The target is a THEM5-like acyl-coenzyme A thioesterase from Boreoeutheria, a group of placental mammals. Its site is a stretch of β-sheet with exposed hydrophobic side chains, bordered by loops and helices that carry many polar and charged groups. The binder is a nanobody. All structures and outcomes described here come from prediction, and none has been measured.

Target sequence: MERLGFEYVIFHNDSEKKCVCLFQPGPLLEGLPGIIHGGALGTMIDTTFFTTAYNSANAVFTGTMTIKFKSPVTLGTVVWLEAQITGMEGRKVYLSCEAQSSDRTTTFAEASAIFFQMK

Starting nanobody: QVQLQESGGGLVQPGGSLRLSCAASGRTSNIAAGSWFRQAPGKEREFVAVAKWDSGGTFYADSVQGRFTVSRDDAKNTVYLQMNSLKPEDTAVYYCAIQVKVSPYGSTLYWGQGTQVTVSS

The predicted pose of the binder on its target:
């Protein structure tokens, strides 16, 4: 890969039911000049949710996802995405995610999701 | 099942260099990534650098880009962090983290004990 799109790595912590994704957006993800398209961040948020839900709760189907965008993300910067399971009810698995600057001082987005376990 | 041994920390003057090492032992056949994080007193742990085994790709936190280089030695299952042009702001405990794949969609993250890096005159 020429680092033009989605360059990332995801670390899963099974004991905490949590994932951290480190995401460096490439130039193909540009929306406004110098800034990534919100849909690209949304894609990585969803990917981080899925990895958390699948590995910690065997949940594979996205039911809902809500994203609150707080600040724009500059191309080429590294985003810290942190998702965790916040609760379970029947087959529903509730998750939250925060997307931050790599030094953890700026919040780019906050998100929540409901995933469903397979039977 | 994986043990990490970090080394190379210490006291250095601003502008100086240090090289951190993180050797993995145990069940290391499926290492996917080696990475460095750091934590200064009163702050949350932050990302520094990552080296991916599968693609060979590396990327860095903005604050260290151009000054730090992450690398690996596959034969020794060791991850390195070369830190050049060190600044007082780089003072922190540095943690190695090794990602090992355990299934197509699952992995386990192992953390080192940390090594202190202090940059001061």
């Amino acid at each position: 890969m020429e680092r033009l799109g989605f360059e990332y790595v995801i670390f899963h912590n099974d004991s905490e039911k949590k994932c951290v994704c480190l995401f460096q957006p490439g130039p193909l993800l540009e929306g406004l000049p110098g800034i990534i398209h919100g849909g690209a961040l949304g894609t990585m948020i969803d990917t981080t949710f899925f990895t958390t839900a699948y590995n910690s709760a065997n949940a594979v189907f996205t039911g809902t996802m809500t994203i609150k965008f707080k600040s724009p993300v500059t191309l080429g910067t590294v985003v810290w995405l942190e998702a965790q399971i916040t609760g379970m009810e029947g087959r529903k698995v509730y998750l939250s995610c925060e997307a931050q600057s790599s030094d953890r001082t700026t919040t780019f987005a906050e998100a929540s999701a409901i995933f469903f376990q397979m039977k | 099942q994986v043990q990490l041994q970090e080394s190379g920390g210490g006291l250095v003057q601003p502008g100086g260099s240090l090289r951190l090492s993180c050797a993995a032992s145990g069940r290391t056949s499926n290492i996917a990534a080696g990475s460095w994080f750091r934590q200064a007193p009163g702050k949350e742990r932050e990302f520094v650098a990552v080296a991916k085994w599968d693609s060979g790709g590396t990327f860095y936190a903005d604050s260290v880009q151009g000054r730090f280089t992450v690398s690996r030695d596959d034969a020794k299952n060791t991850v390195y962090l070369q830190m050049n042009s060190l600044k007082p702001e780089d003072t922190a405990v540095y943690y190695c983290a090794i990602q090992v794949k355990v299934s197509p969609y699952g992995s386990t993250l192992y953390w080192g004990q940390g090594t202190q890096v202090t940059v001061s005159s």

Numbering runs sequentially along each chain rather than by an antibody scheme. Target residues are labelled as such, and all others are the nanobody's.

At the start, framework residues F37 and F47 cover target L22 and W80. Of the binding loops, CDR2 lies against target E7 through V9, and CDR3 reaches target I10, F11, Y54 and N55. Each variant is made from and compared with the working design, the best so far.

## Variant 1: G57D, S107K

G57D in CDR2 with S107K in CDR3 gives a large predicted loss. G57 only grazed target R3, and S107 target I10 and H12. With charges at both positions, the nanobody cannot be placed reliably, so there are no new contacts to explain the result.

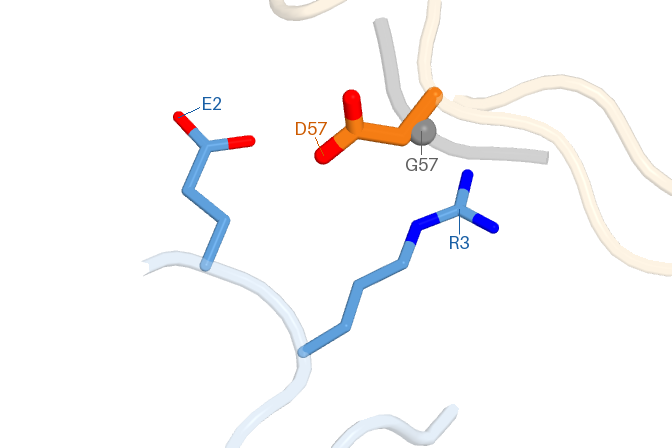
G57D near target E2 and R3, with the old side chain gray, the new one orange and target residues blue. These views use one predicted model apiece and draw its polar contacts as dashes; some don't hold up in repeat predictions, and the text doesn't count them.

## Variant 2: Y105L, S107Q, L109F

The CDR3 edits Y105L, S107Q and L109F rank lower, and the pose becomes uncertain. Y105 rested against target Y54, and L109 against target F11. Losing a ring at the former or crowding the latter could be responsible, as could the longer side chain at 107.

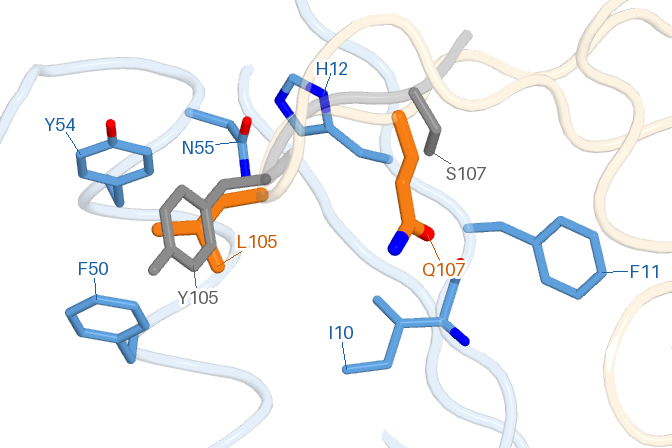
Y105L and S107Q with target I10, F11, H12, Y54 and N55.

## Variant 3: F59W, Q99E, S107T

Together, F59W, Q99E and S107T are strongly disfavored by the calculation, which finds no dependable pose. In CDR2, F59 sat among target Y8, L22, Q24 and V78, where tryptophan may not fit. In CDR3, Q99 hydrogen-bonded to the backbone of target I10, and glutamate lacks the amide donor that bond may need.

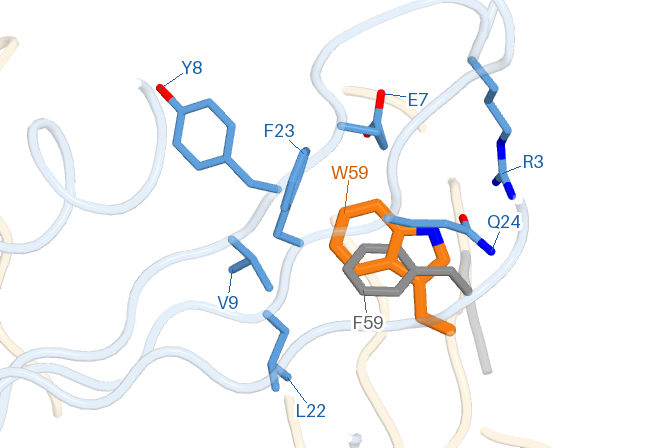
F59W among target Y8, V9, L22 and Q24.

## Variant 4: F59S, Y105W

With F59S and Y105W, predicted affinity is much lower. No trustworthy complex emerges, but serine is probably too small and polar to replace the ring over target L22 and V78. The bulkier side chain at 105 may also contribute.

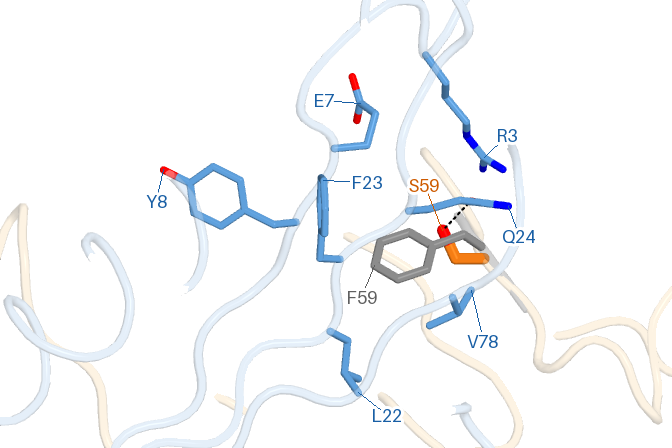
F59S beside target Y8, L22, Q24 and V78.

## Variant 5: G57R, Y105R

G57R and Y105R bring a predicted gain, and both enter the working design. Unlike glycine, R57 reaches target E7 for a salt bridge, lies against target E2 and hydrogen-bonds to the backbone of target M1, plausibly outweighing repulsion from target R3. R105 still leans on target Y54 and now hydrogen-bonds to it, while the backbone bond to target N55 goes. Either arginine could be responsible.

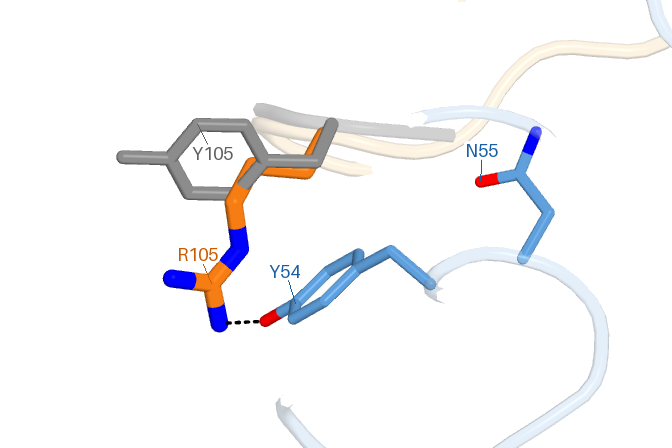
Y105R beside target Y54 and N55.

## Variant 6: R105S, L109R

The pair R105S and L109R is computed to be highly unfavorable and leaves the pose unresolved. Serine likely falls short of target Y54, which R105 engaged, and R109 puts a charge where leucine met the nonpolar ring of target F11.

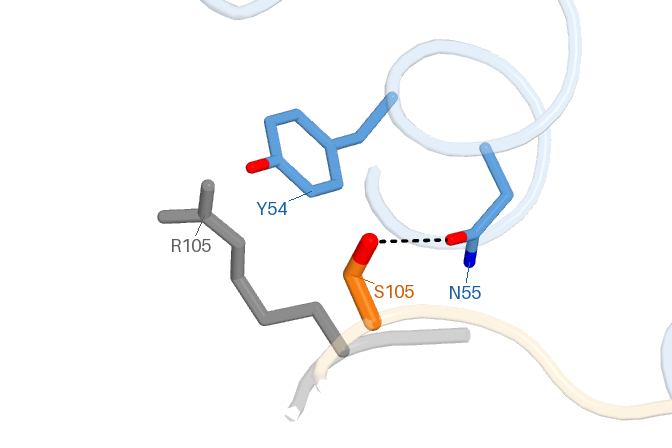
R105S next to target Y54 and N55.

## Variant 7: S35G, R57Y

S35G in CDR1 with R57Y leaves predicted affinity about level, and neither edit is kept. G35 gives up a faint contact with target F11. Y57 trades the salt bridge for packing against target R3 and E7 and a hydrogen bond to target Q24, which may roughly compensate.

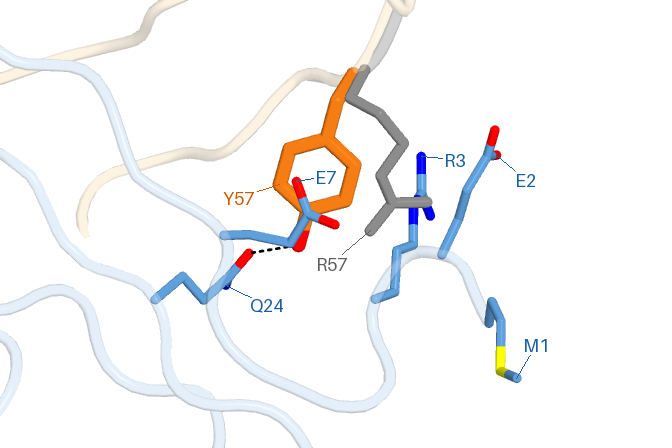
R57Y with target M1, E2, R3, E7 and Q24.

## Variant 8: V50K, K52R, R57N

Changing CDR2 by V50K, K52R and R57N produces a large predicted loss, with no reliable placement. V50 covered target V9, a nonpolar spot unlikely to suit lysine. The other edits alter the residues that formed salt bridges with target E7.

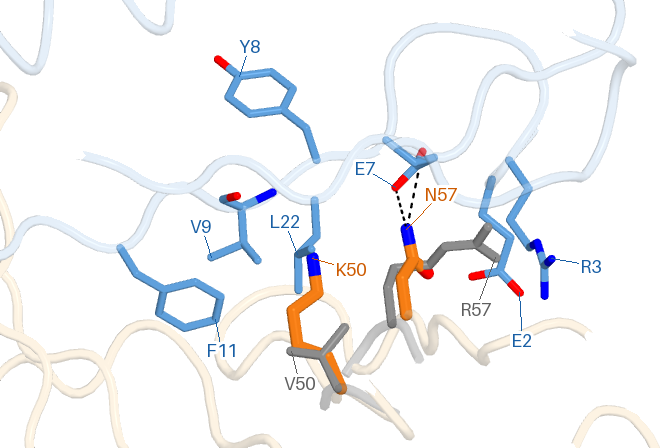
R57N and V50K near target E2, E7, V9 and L22.

## Variant 9: A33T, G106R

A33T in CDR1 and G106R in CDR3 are favored by the calculation and carried forward. G106 had no steady partner, whereas R106 forms a salt bridge with target D14 and a hydrogen bond to the backbone of target N55. T33 only brushes target V9 and F11, as alanine did, and K52 gains packing against target V9. The contacts suggest a role for the arginine, though it is not tested alone.

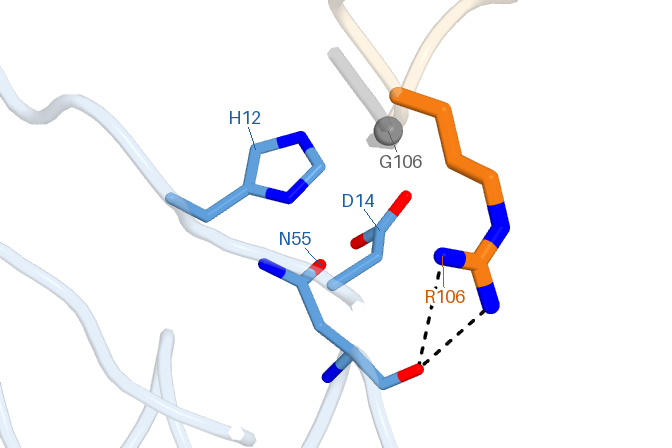
G106R with target H12, D14 and N55.

## Variant 10: T33A, R106Y

The variant carrying T33A and R106Y ranks far lower. Y106 loses the salt bridge to target D14 and merely skims target N55, while A33 stays at the fringe of target V9. Since position 33 just returns to alanine, the tyrosine is the likelier cause.

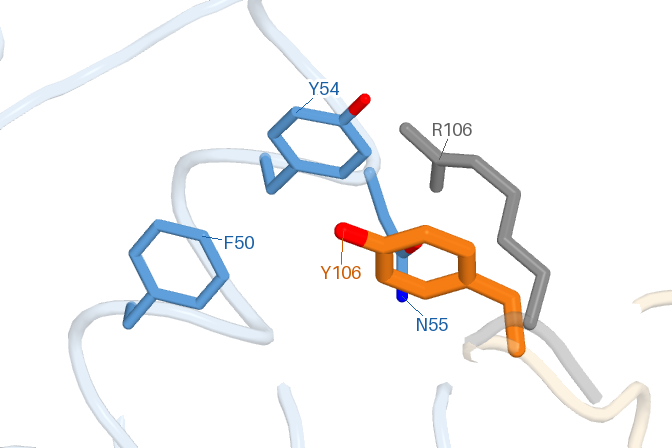
R106Y near target F50, Y54 and N55, with the old binder laid onto the new pose.

## Variant 11: K52R, R57S, S103R

Predicted affinity is lower after K52R, R57S and S103R. R52 keeps lysine's contacts with target Y8 and V9 but not its salt bridge to target E7, and S57 offers that glutamate only a hydrogen bond. R103 in CDR3, like the serine before it, finds no lasting partner. Lost charge pairing is a plausible explanation.

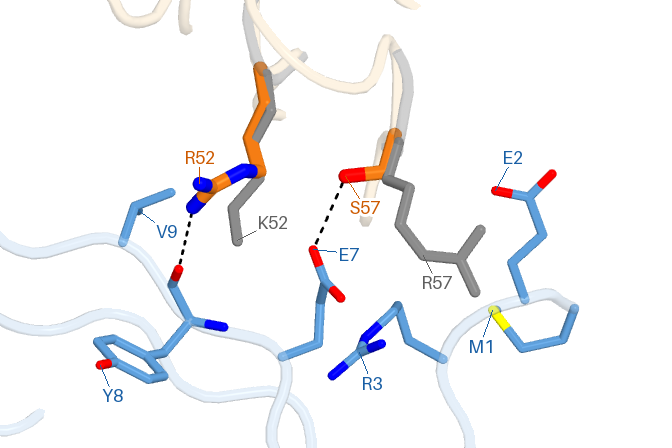
K52R and R57S around target E7, Y8 and V9.

## Variant 12: V50F, R106Y

V50F with R106Y is heavily disfavored, and the calculation settles on no clear pose. Phenylalanine may overfill valine's place against target V9, while tyrosine again removes the charge that paired with target D14.

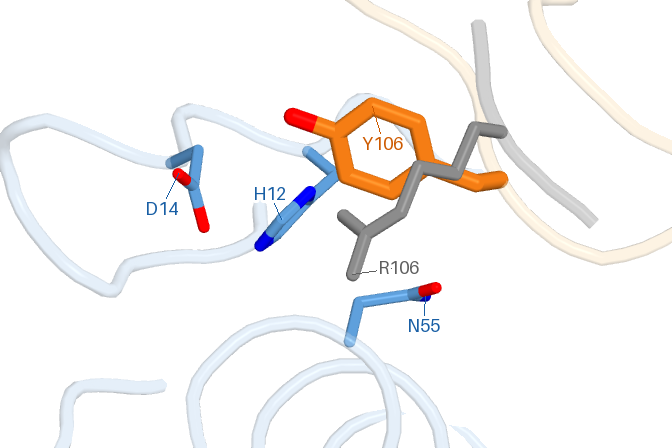
R106Y beside target H12, D14 and N55.

## Variant 13: F59L, L109W

F59L and L109W cause a steep predicted loss. F59 spanned target E7, Y8, V9, L22, Q24 and V78, but leucine retains only target Q24. W109 keeps target F11 and adds target H12, apparently too little to replace the broad coverage of the ring at 59.

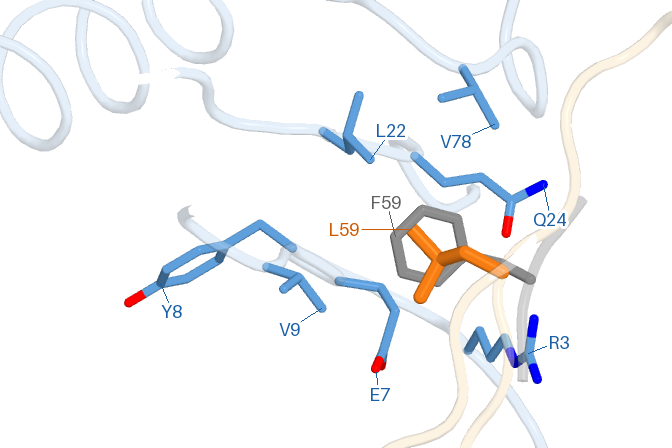
F59L among target E7, Y8, V9, L22, Q24 and V78.

## Variant 14: R57M, S107Y

The combination of R57M and S107Y is computed to be unfavorable. M57 still lies against target R3 but cannot form a salt bridge with target E7. Y107 packs against target H12 in place of serine's backbone hydrogen bond. Each edit gives up a polar interaction, and either could matter.

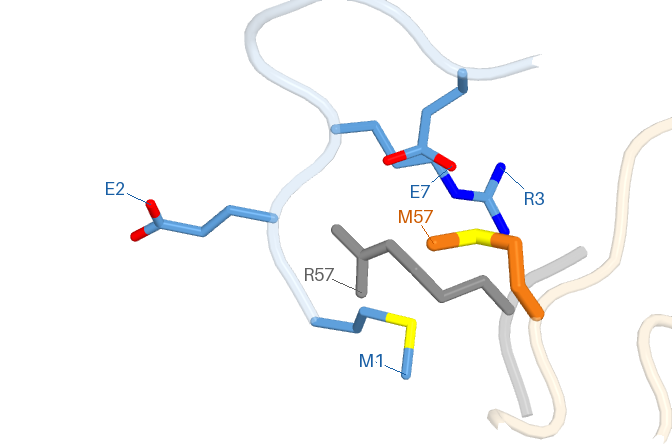
R57M with target M1, E2, R3 and E7.

## Variant 15: K52N, S107E

K52N plus S107E ranks much lower. The short, neutral N52 loses the salt bridge to target E7 and the bond to the backbone of target Y8, suggesting that lysine's reach and charge matter. E107 also loses the backbone bond to target H12, so the cost may be shared.

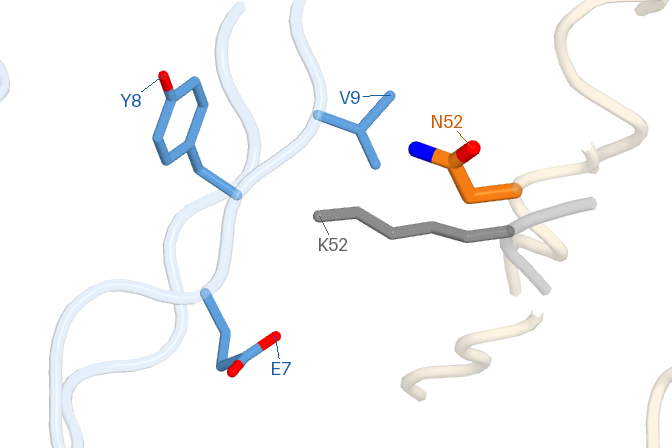
K52N facing target E7, Y8 and V9.

## Variant 16: K52Y, R57W

Introducing K52Y and R57W lowers predicted affinity sharply, and no credible pose remains. Bulky neutral rings replace the positive partners of target E7. Tyrosine was tolerated at 57 in variant 7, which points tentatively to position 52, although tryptophan is larger still.

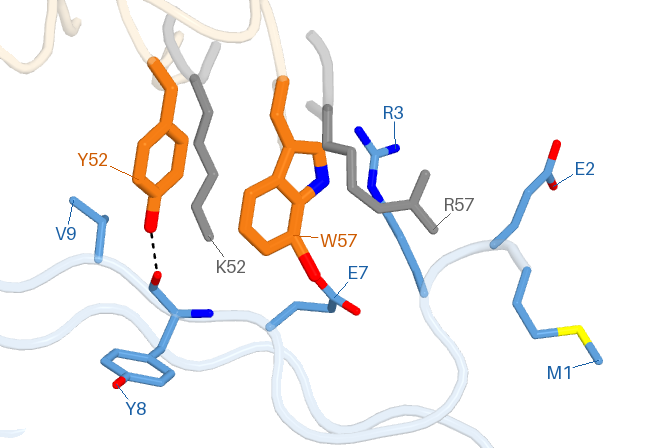
R57W and K52Y near target E2, R3, E7 and Y8.

## Variant 17: T33L, V50I

T33L and V50I are strongly disfavored by the calculation. L33 now presses on target V9 and F11, and I50 extends from target V9 to target F11 and L22. These added contacts do not explain the loss. The extra bulk may shift the framework, since F37 leaves target L22 and E44 stops packing against target R104.

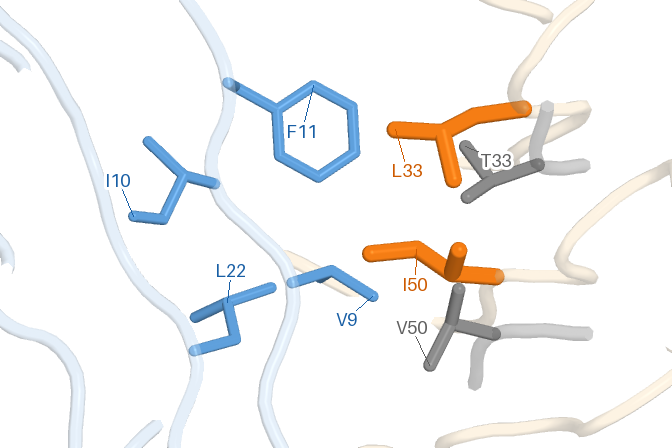
V50I and T33L over target V9, I10, F11 and L22.

## Variant 18: S35H, S107G, T108Y

With S35H, S107G and T108Y, predicted affinity is higher, and all three join the working design. H35 rests on target F11, which serine hardly reached, and G107 bonds backbone to backbone with target H12. Where T108 had no steady contact, Y108 lies against target H12 and E16 and hydrogen-bonds to the latter. R106 moves its salt bridge from target D14 to target E16 and releases target N55. CDR3 seems to fit this strand and loop better, but no single edit can be credited.

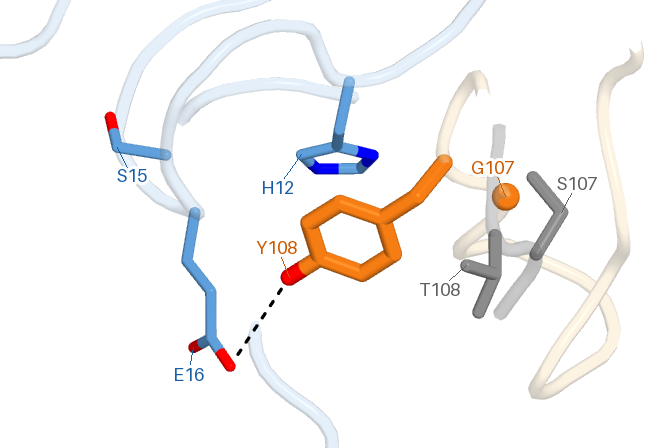
T108Y and S107G alongside target H12, S15 and E16.

## Variant 19: K52S, R106K, Y108E

K52S, R106K and Y108E yield a large predicted loss and an undetermined pose. Serine cannot replace lysine's salt bridge to target E7, and K106 may cover target H12 and E16 less well than arginine. E108 swaps a ring for a negative charge that target E16 would likely repel.

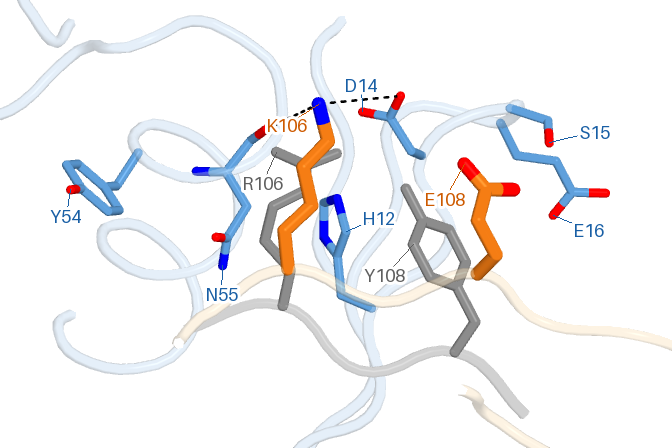
R106K and Y108E near target H12, D14, E16 and N55.

## The final design

The best design is variant 18, which carries A33T, S35H, G57R, Y105R, G106R, S107G and T108Y. It ranks far higher than the start, and its interface is predicted with confidence.

Final nanobody: QVQLQESGGGLVQPGGSLRLSCAASGRTSNIATGHWFRQAPGKEREFVAVAKWDSGRTFYADSVQGRFTVSRDDAKNTVYLQMNSLKPEDTAVYYCAIQVKVSPRRGYLYWGQGTQVTVSS

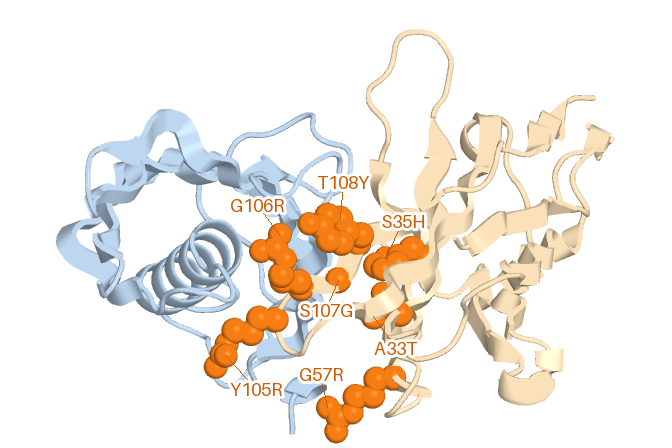
The whole final complex, with the target pale blue, the binder pale orange and side chains that differ from the start as orange spheres.

The predictions favor a closely fitted hydrophobic center. F37, F47 and F59 cover the patch around target L22, V78 and W80, though the first two are never edited. Compact T33 and V50 meet target V9, while H35, Q99 and L109 surround target F11.

Around that center they favor long, positive side chains: K52 and R57 at target E7, R105 at target Y54, and R106 at the acidic loop holding target D14 and E16. Tyrosine also appears acceptable at 57. Beside target H12, the preferred combination is glycine at 107 and a hydrogen-bonding ring at 108.

Because the edits come in groups, the cautions are inferences. The calculation disfavors variants that replace K52 or F59, enlarge V50 or L109, remove the charge at 106, or put acidic side chains at 57, 99, 107 or 108.